# Minibinder edits against a beta-ketoacyl synthase N-terminal domain-containing protein

The target is a beta-ketoacyl synthase N-terminal domain-containing protein from Gammaproteobacteria.

Target sequence: MFSVVQHYELTLDANSTDKMLKQQLKQQLPRMPRRMDRLALLTLLLALPFRGQLASRCGIYLAADYPSLANMYALLDTVIVQQQLPKPFEFVNSVSNAASFYAAQMLNLDGPNVFIGAGSEPWQPLAELAYADLHCDIVPEALLIRCLQGNNQLSGQAVHLRPGHWQPKNWQFSDFATAAR

Starting binder sequence: SFLEYYDLDNPEDVQALKVDAQLSAMSGNAEMLKLMIDYIKSKLDNGEVKDKKMRKIFKKVVKVKEKKYKELQ

The predicted pose of the binder on its target:
Amino acid sequence: MFSVVQHYELTLDANSTDKMLKQQLKQQLPRMPRRMDRLALLTLLLALPFRGQLASRCGIYLAADYPSLANMYALLDTVIVQQQLPKPFEFVNSVSNAASFYAAQMLNLDGPNVFIGAGSEPWQPLAELAYADLHCDIVPEALLIRCLQGNNQLSGQAVHLRPGHWQPKNWQFSDFATAAR
Amino acid sequence: SFLEYYDLDNPEDVQALKVDAQLSAMSGNAEMLKLMIDYIKSKLDNGEVKDKKMRKIFKKVVKVKEKKYKELQ
Repeated sequence: MFSVVQHYELTLDANSTDKMLKQQLKQQLPRMPRRMDRLALLTLLLALPFRGQLASRCGIYLAADYPSLANMYALLDTVIVQQQLPKPFEFVNSVSNAASFYAAQMLNLDGPNVFIGAGSEPWQPLAELAYADLHCDIVPEALLIRCLQGNNQLSGQAVHLRPGHWQPKNWQFSDFATAAR
Repeated sequence: SFLEYYDLDNPEDVQALKVDAQLSAMSGNAEMLKLMIDYIKSKLDNGEVKDKKMRKIFKKVVKVKEKKYKELQ
């Protein structure tokens, strides 16, 4: 299914402010978008280690917390009620893509740009989406990002994938991290 | 596991897998999965999914998720 090129993870104190995140980004980027929310800042911090290593058509697949049944029903109504049904990637992009858009811009990527709302188990859905695009040759590579904003921690995980023969056992981040060369 | 239900050489199955994966990311437990299945089935039964292609996709996704839900019981 995959070849795992690299992984990255980040854990920050929950006291980390948006100013602190912006300052860390400024040390690595000569120019930054001015209006980035906390999700966008964390997403960009997780994407930067891969700068210069990704094909331009690399897809970005971002998962972040999707906290409620109301958000689930709202997404389903948007998809179901549309007279002109979007392609699966198009309707996923209609949820929210500001964070992944900033990451794609800073890394000079023009491939698919997908945001999903996710609960506690995002890695299997992320990897399934990426595999479908890798298998169908829609993308040559995929960058998978999970953002987690907890009470005591601000954290995230990222994985760079290519087509290959490796399969995850449990479909958890630890499987991908162990498989990275 | 998803390759058991989806043939990626079939374009409709590729689209169904992508919908299934996105809905799985939103469902946090078996109760939410059941509520999501029931909601989609209601919309199919009520004729609210008008596009023929999307009806096929949602019918496939519901069928797969019902099998997964039964396995959790």

All structures and changes in binding described here are computed predictions, not measurements.

## The binder's N-terminal loop and helix 1

The first mutant carries K18V. In the starting design, which serves as the parent sequence, Lys18 of helix 1 lies against the target's Leu129 and forms a salt bridge with Asp133. The edit appears, in the model, to impair binding severely. The mutant has no reliable placement on the target, plausibly because valine is too short to reach Asp133 and has no charge to pair with it.

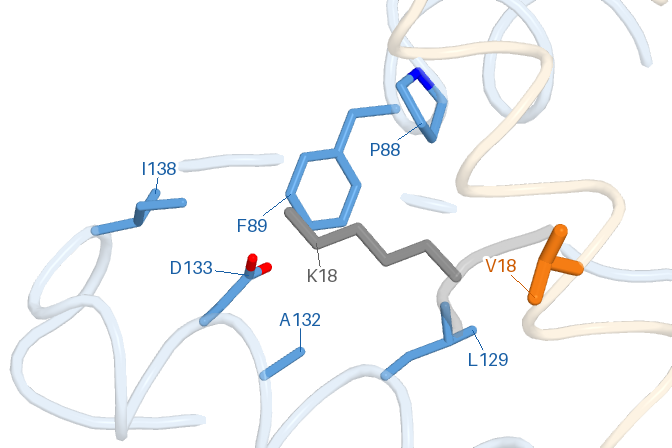
K18V overlaid on the parent pose, with the old side chain gray, the new one orange and target residues, including Leu129 and Asp133, blue. In every panel, a dashed line is a polar contact in that particular model; the text goes by what most predictions agree on, which may be fewer bonds.

L8S alters a loop leucine that rests on the target's Tyr131 and His135. The predicted outcome for target engagement is a loss. The binding position becomes uncertain, and a small, polar serine probably cannot cover these rings as leucine does.

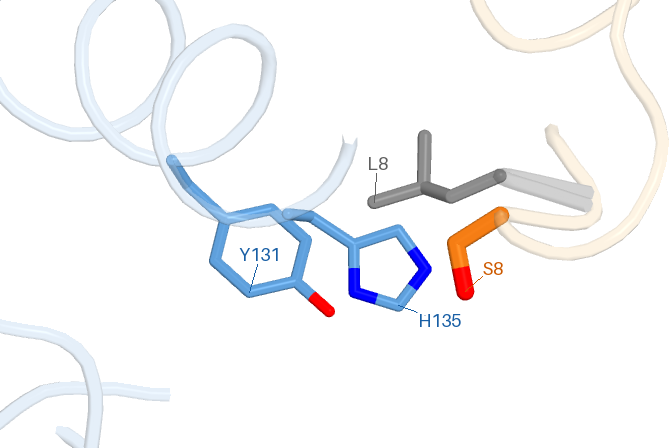
L8S beside target residues Tyr131 and His135.

L8N replaces the same leucine, next to Tyr131 and His135, with asparagine. This edit reduces predicted binding, again leaving the arrangement unresolved. Asparagine is close to leucine in size, so the two edits together suggest that the site needs nonpolar character.

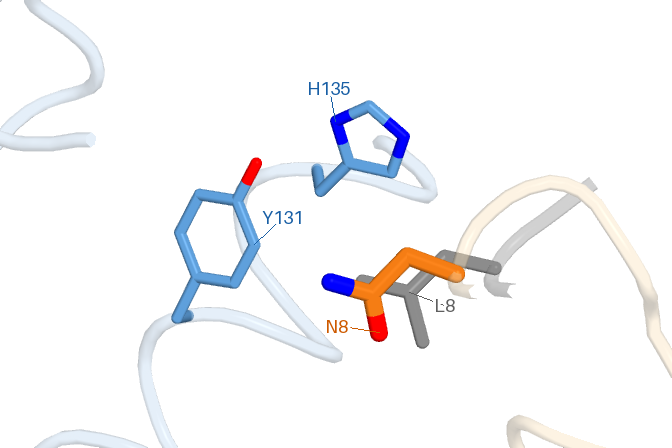
L8N beside target residues Tyr131 and His135.

K18F puts an aromatic ring in place of the lysine that meets the target's Leu129 and Asp133. The mutant is predicted to bind far worse, and no dependable complex emerges. Greater hydrophobic bulk apparently does not make up for the missing salt bridge.

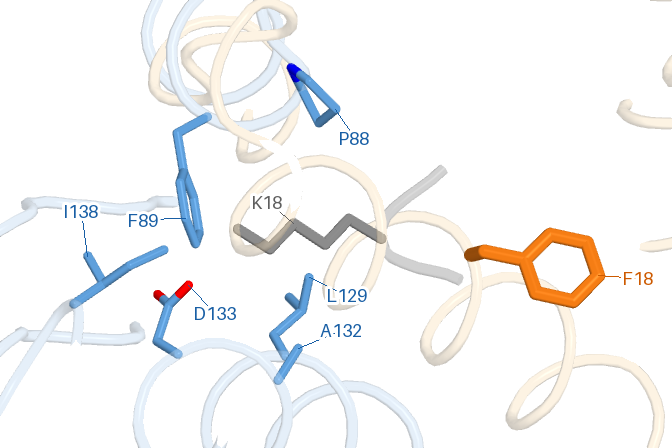
K18F overlaid on the parent pose, near target residues Leu129 and Asp133.

Q22R changes a helix 1 glutamine that touches the target's Val92. The modeled edit appears to impair binding. The mutant cannot be positioned with confidence, so the cause is uncertain, but a longer, charged side chain may fit poorly against this nonpolar surface.

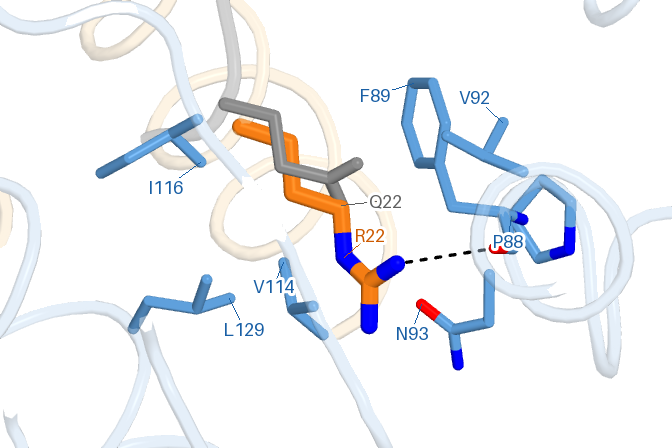
Q22R near target residues Val92, Val114, Ile116 and Leu129.

A25I enlarges an alanine that only grazes the target's Gly117, Ala118 and Gly119. The predicted outcome is essentially no change. Ile25 meets the target's Tyr66 and makes a backbone-to-backbone hydrogen bond with Gly117, while binder Leu3 reaches Met1. These contacts bring no evident net benefit, and the edit is not kept.

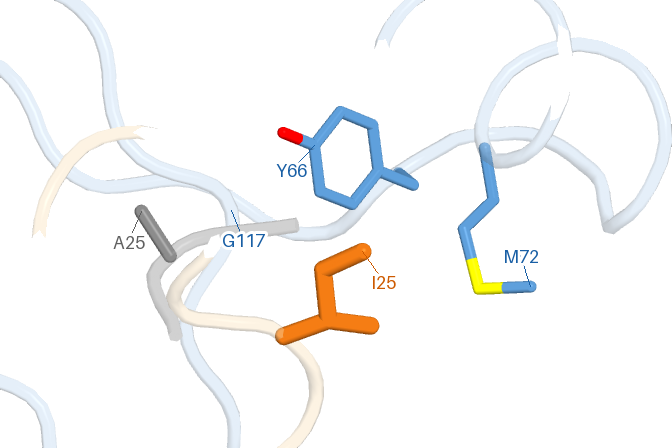
A25I near target residues Tyr66, Met72 and Gly117, with the old binder overlaid on the new pose.

F2L replaces a loop phenylalanine that lies against the target's Glu128. The edit boosts predicted binding. Leu2 keeps that contact and adds a hydrogen bond from its backbone to Glu128. Binder Leu3 gains the target's Met1 and Trp171, and Met26 gains Asn71, although Tyr39 no longer rests on Asp77. The smaller side chain may let the loop settle closer. F2L enters the parent sequence.

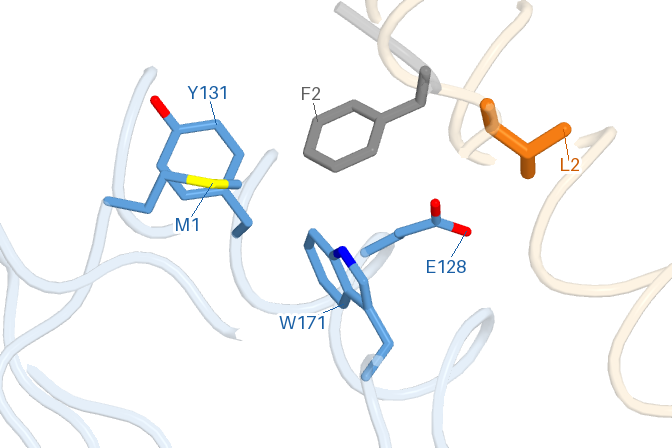
F2L among target residues Met1, Glu128, Tyr131 and Trp171.

V19I lengthens a helix 1 valine that has no consistent contact with the target. This mutant is predicted to bind better. Ile19 reaches the target's Pro86, suggesting that the extra carbon closes a small gap with nonpolar surface. The parent sequence now carries F2L+V19I.

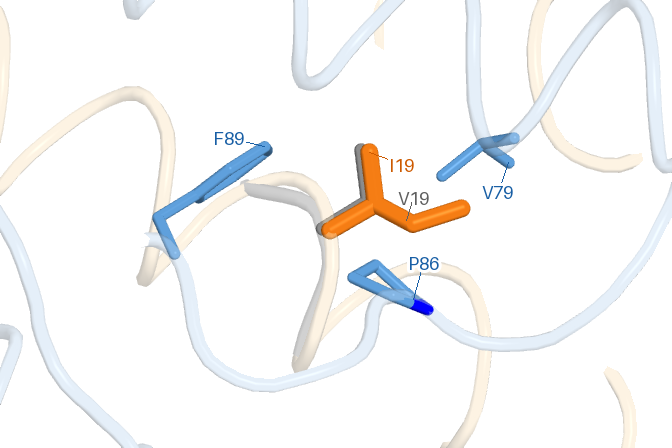
V19I near target residues Val79, Pro86 and Phe89.

## Helix 2 and the target's Leu76

I40K introduces a charge where the binder's Ile40 sits against the target's Leu76. In the model, it appears to weaken binding sharply. No trustworthy binding arrangement is found. The likely cost is forcing a charged group into a hydrophobic contact, which could also disturb the packing of the binder's own helices.

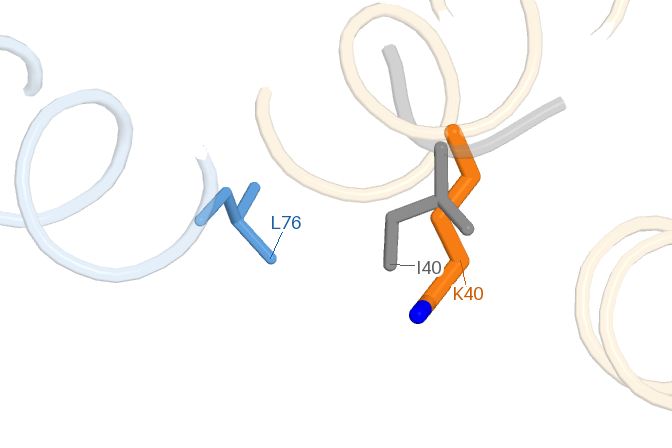
I40K overlaid on the parent pose, beside target residue Leu76.

## The N-terminus and the face of helix 1

S1Y replaces the terminal serine, which hydrogen-bonds to the target's Glu128. The computed outcome for engagement is a loss. Tyr1 lies against the target's Gln124 instead. Binder Leu3 gains Glu128 contacts, including a backbone hydrogen bond, but leaves Met1, while Leu8 gains Ala132 and Gln22 loses Leu129. The serine's hydrogen bond and the original loop position seem to be worth more than these replacements.

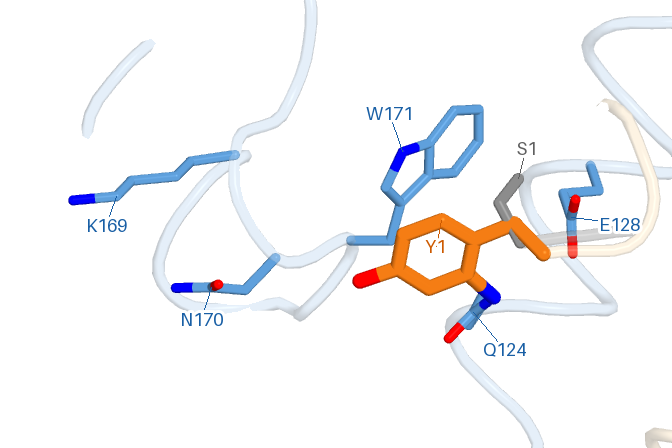
S1Y near target residues Gln124, Glu128 and Trp171.

A25V is made in a parent sequence whose Ala25 now nestles against the target's Ile116, Pro122 and Pro125, with a backbone-to-backbone hydrogen bond to Gly119. The edit greatly reduces predicted binding. Val25 merely brushes Met72, Gly117 and Ala118. Binder Met26 trades Asn71 and Met72 for Gly119, and Leu3 loses Trp171, despite new contacts from Gln22 and Ser27. A branched side chain probably displaces the helix from this snug fit. The larger isoleucine is tolerated in the starting design, but there Ala25 has no such fit to lose.

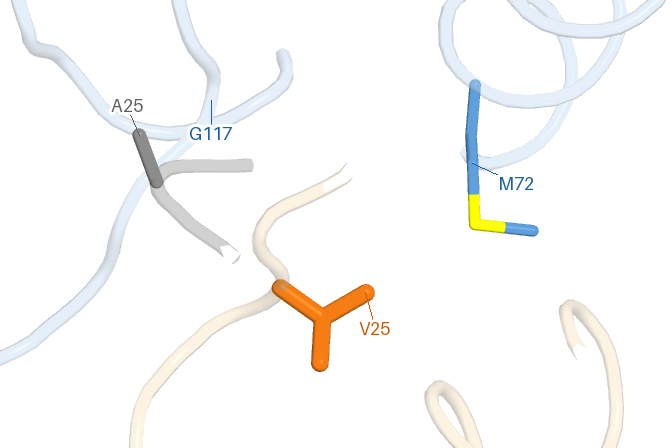
A25V near target residues Met72 and Gly117, with the old binder overlaid on the new pose.

K18R keeps the positive charge at the position that meets the target's Leu129 and Asp133. The mutant is predicted to bind worse. Arg18 retains both the contact and the salt bridge, and binder Leu3, Leu8 and Leu17 gain contacts, but Ala21 loses the target's Pro125 and Gln22 loses Leu129. The broader guanidinium group may shift helix 1, so charge alone seems insufficient.

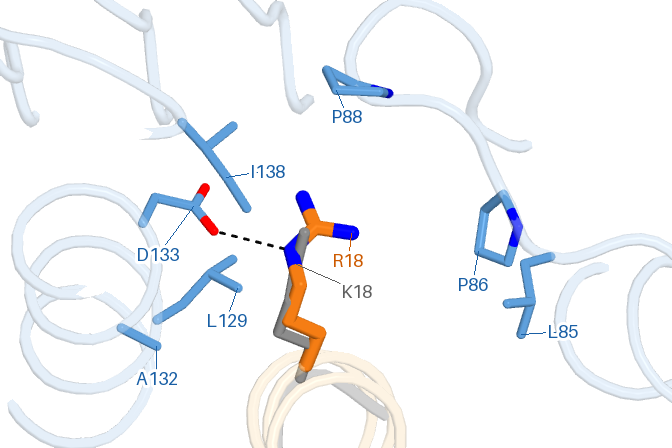
K18R near target residues Pro88, Leu129, Ala132 and Asp133.

## Helices 3 and 1 near the target's Val79 to Glu90

F58H alters a helix 3 phenylalanine that contacts the target's Val79 and Ile80. The modeled edit appears to enhance binding. His58 keeps only Ile80, but binder Pro11 and Val14 now reach Pro88, and Gln15 hydrogen-bonds to Gln83. Meanwhile, Gln22 loses Leu129, and Met32 and Leu35 lose Leu69. The benefit may be indirect, with the smaller, more polar ring letting this target loop approach helix 1. F58H joins the parent sequence.

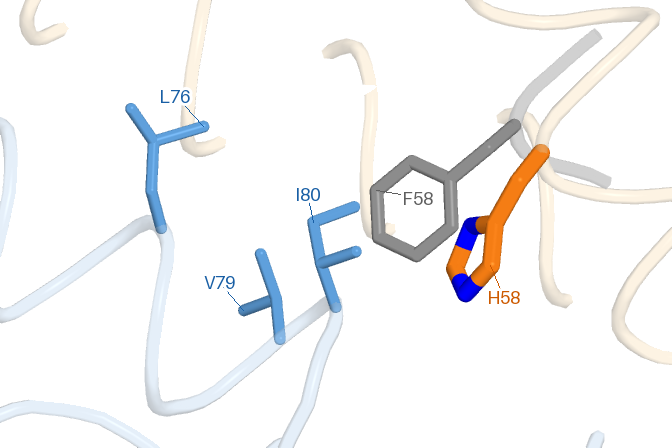
F58H beside target residues Leu76, Val79 and Ile80.

K18R is next made in this updated parent sequence. Here Lys18 pairs with the target's Asp133, lies against Val92, Leu129 and Ala132, and hydrogen-bonds to the backbone of Pro88 and Glu90. The predicted outcome is a large loss. Arg18 retains only Leu129 and the salt bridge. Despite gains at binder Leu3, Leu17 and Gln22, Val14 loses Pro88, Gln15 loses its bond to Gln83, and Ala21 loses Pro125. Lysine's compact amino group seems to tie the target's loop to its helix in a way arginine cannot, which would explain the steeper penalty in this background.

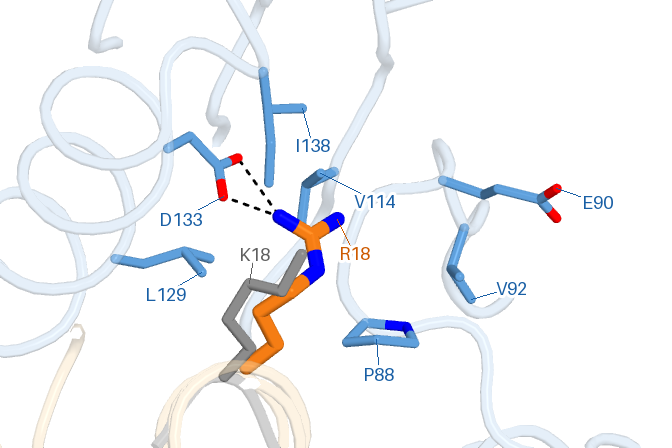
K18R among target residues Pro88, Glu90, Val92, Leu129 and Asp133.

I57W enlarges a helix 3 isoleucine that only skims the target's Pro86. The edit reduces predicted binding. Trp57 finds no lasting partner on the target, and binder Pro11 and Val14 lose Pro88, with Pro11 also leaving Phe89. New contacts from Leu3, Ile19 and Gly28 evidently do not compensate. The bulky ring may unsettle the neighboring target loop.

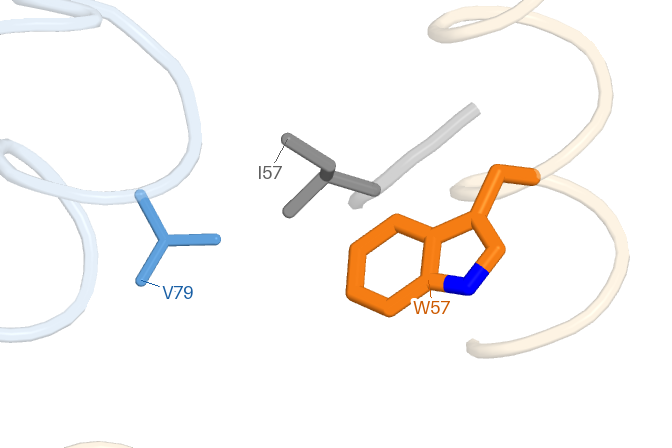
I57W near target residue Val79, with the old binder overlaid on the new pose.

## The interface as a whole

The best design carries F2L+V19I+F58H. It is predicted to bind far better than the starting design, with a confidently modeled interface.

Final binder sequence: SLLEYYDLDNPEDVQALKIDAQLSAMSGNAEMLKLMIDYIKSKLDNGEVKDKKMRKIHKKVVKVKEKKYKELQ

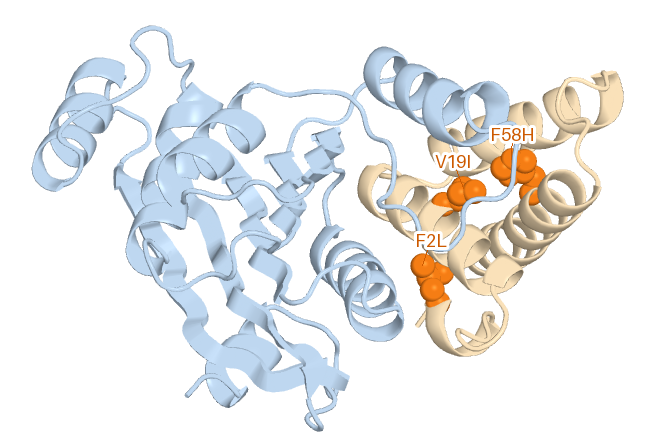
The final complex, with the target pale blue, the binder pale orange and the side chains changed by F2L+V19I+F58H as orange spheres.

The predictions favor lysine at binder position 18, where it pairs with the target's Asp133 and bonds to the backbone of Pro88 and Glu90. Along the same helix, they favor a neutral glutamine at 22 against Val92, a small alanine at 25 against Ile116, Pro122 and Pro125, and isoleucine at 19, which contacts Val79 in the final model. In the N-terminal loop, they favor serine at 1 and leucine at 2 for hydrogen bonding to Glu128, and a nonpolar leucine at 8 over Tyr131 and His135.

The target's hydrophobic stretch of Met72, Leu75, Leu76, Val79 and Ile80 is covered largely by binder Leu23, Met26, Met36, Tyr39 and Ile40, although of these only position 40 is tested. At its edge, histidine is preferred to phenylalanine at binder position 58.

The predictions disfavor replacing Lys18, even with arginine, as well as polar residues at 8, positive charge at 22 or 40, branching at 25 once the alanine is closely seated, and large aromatic rings at 1 or 57.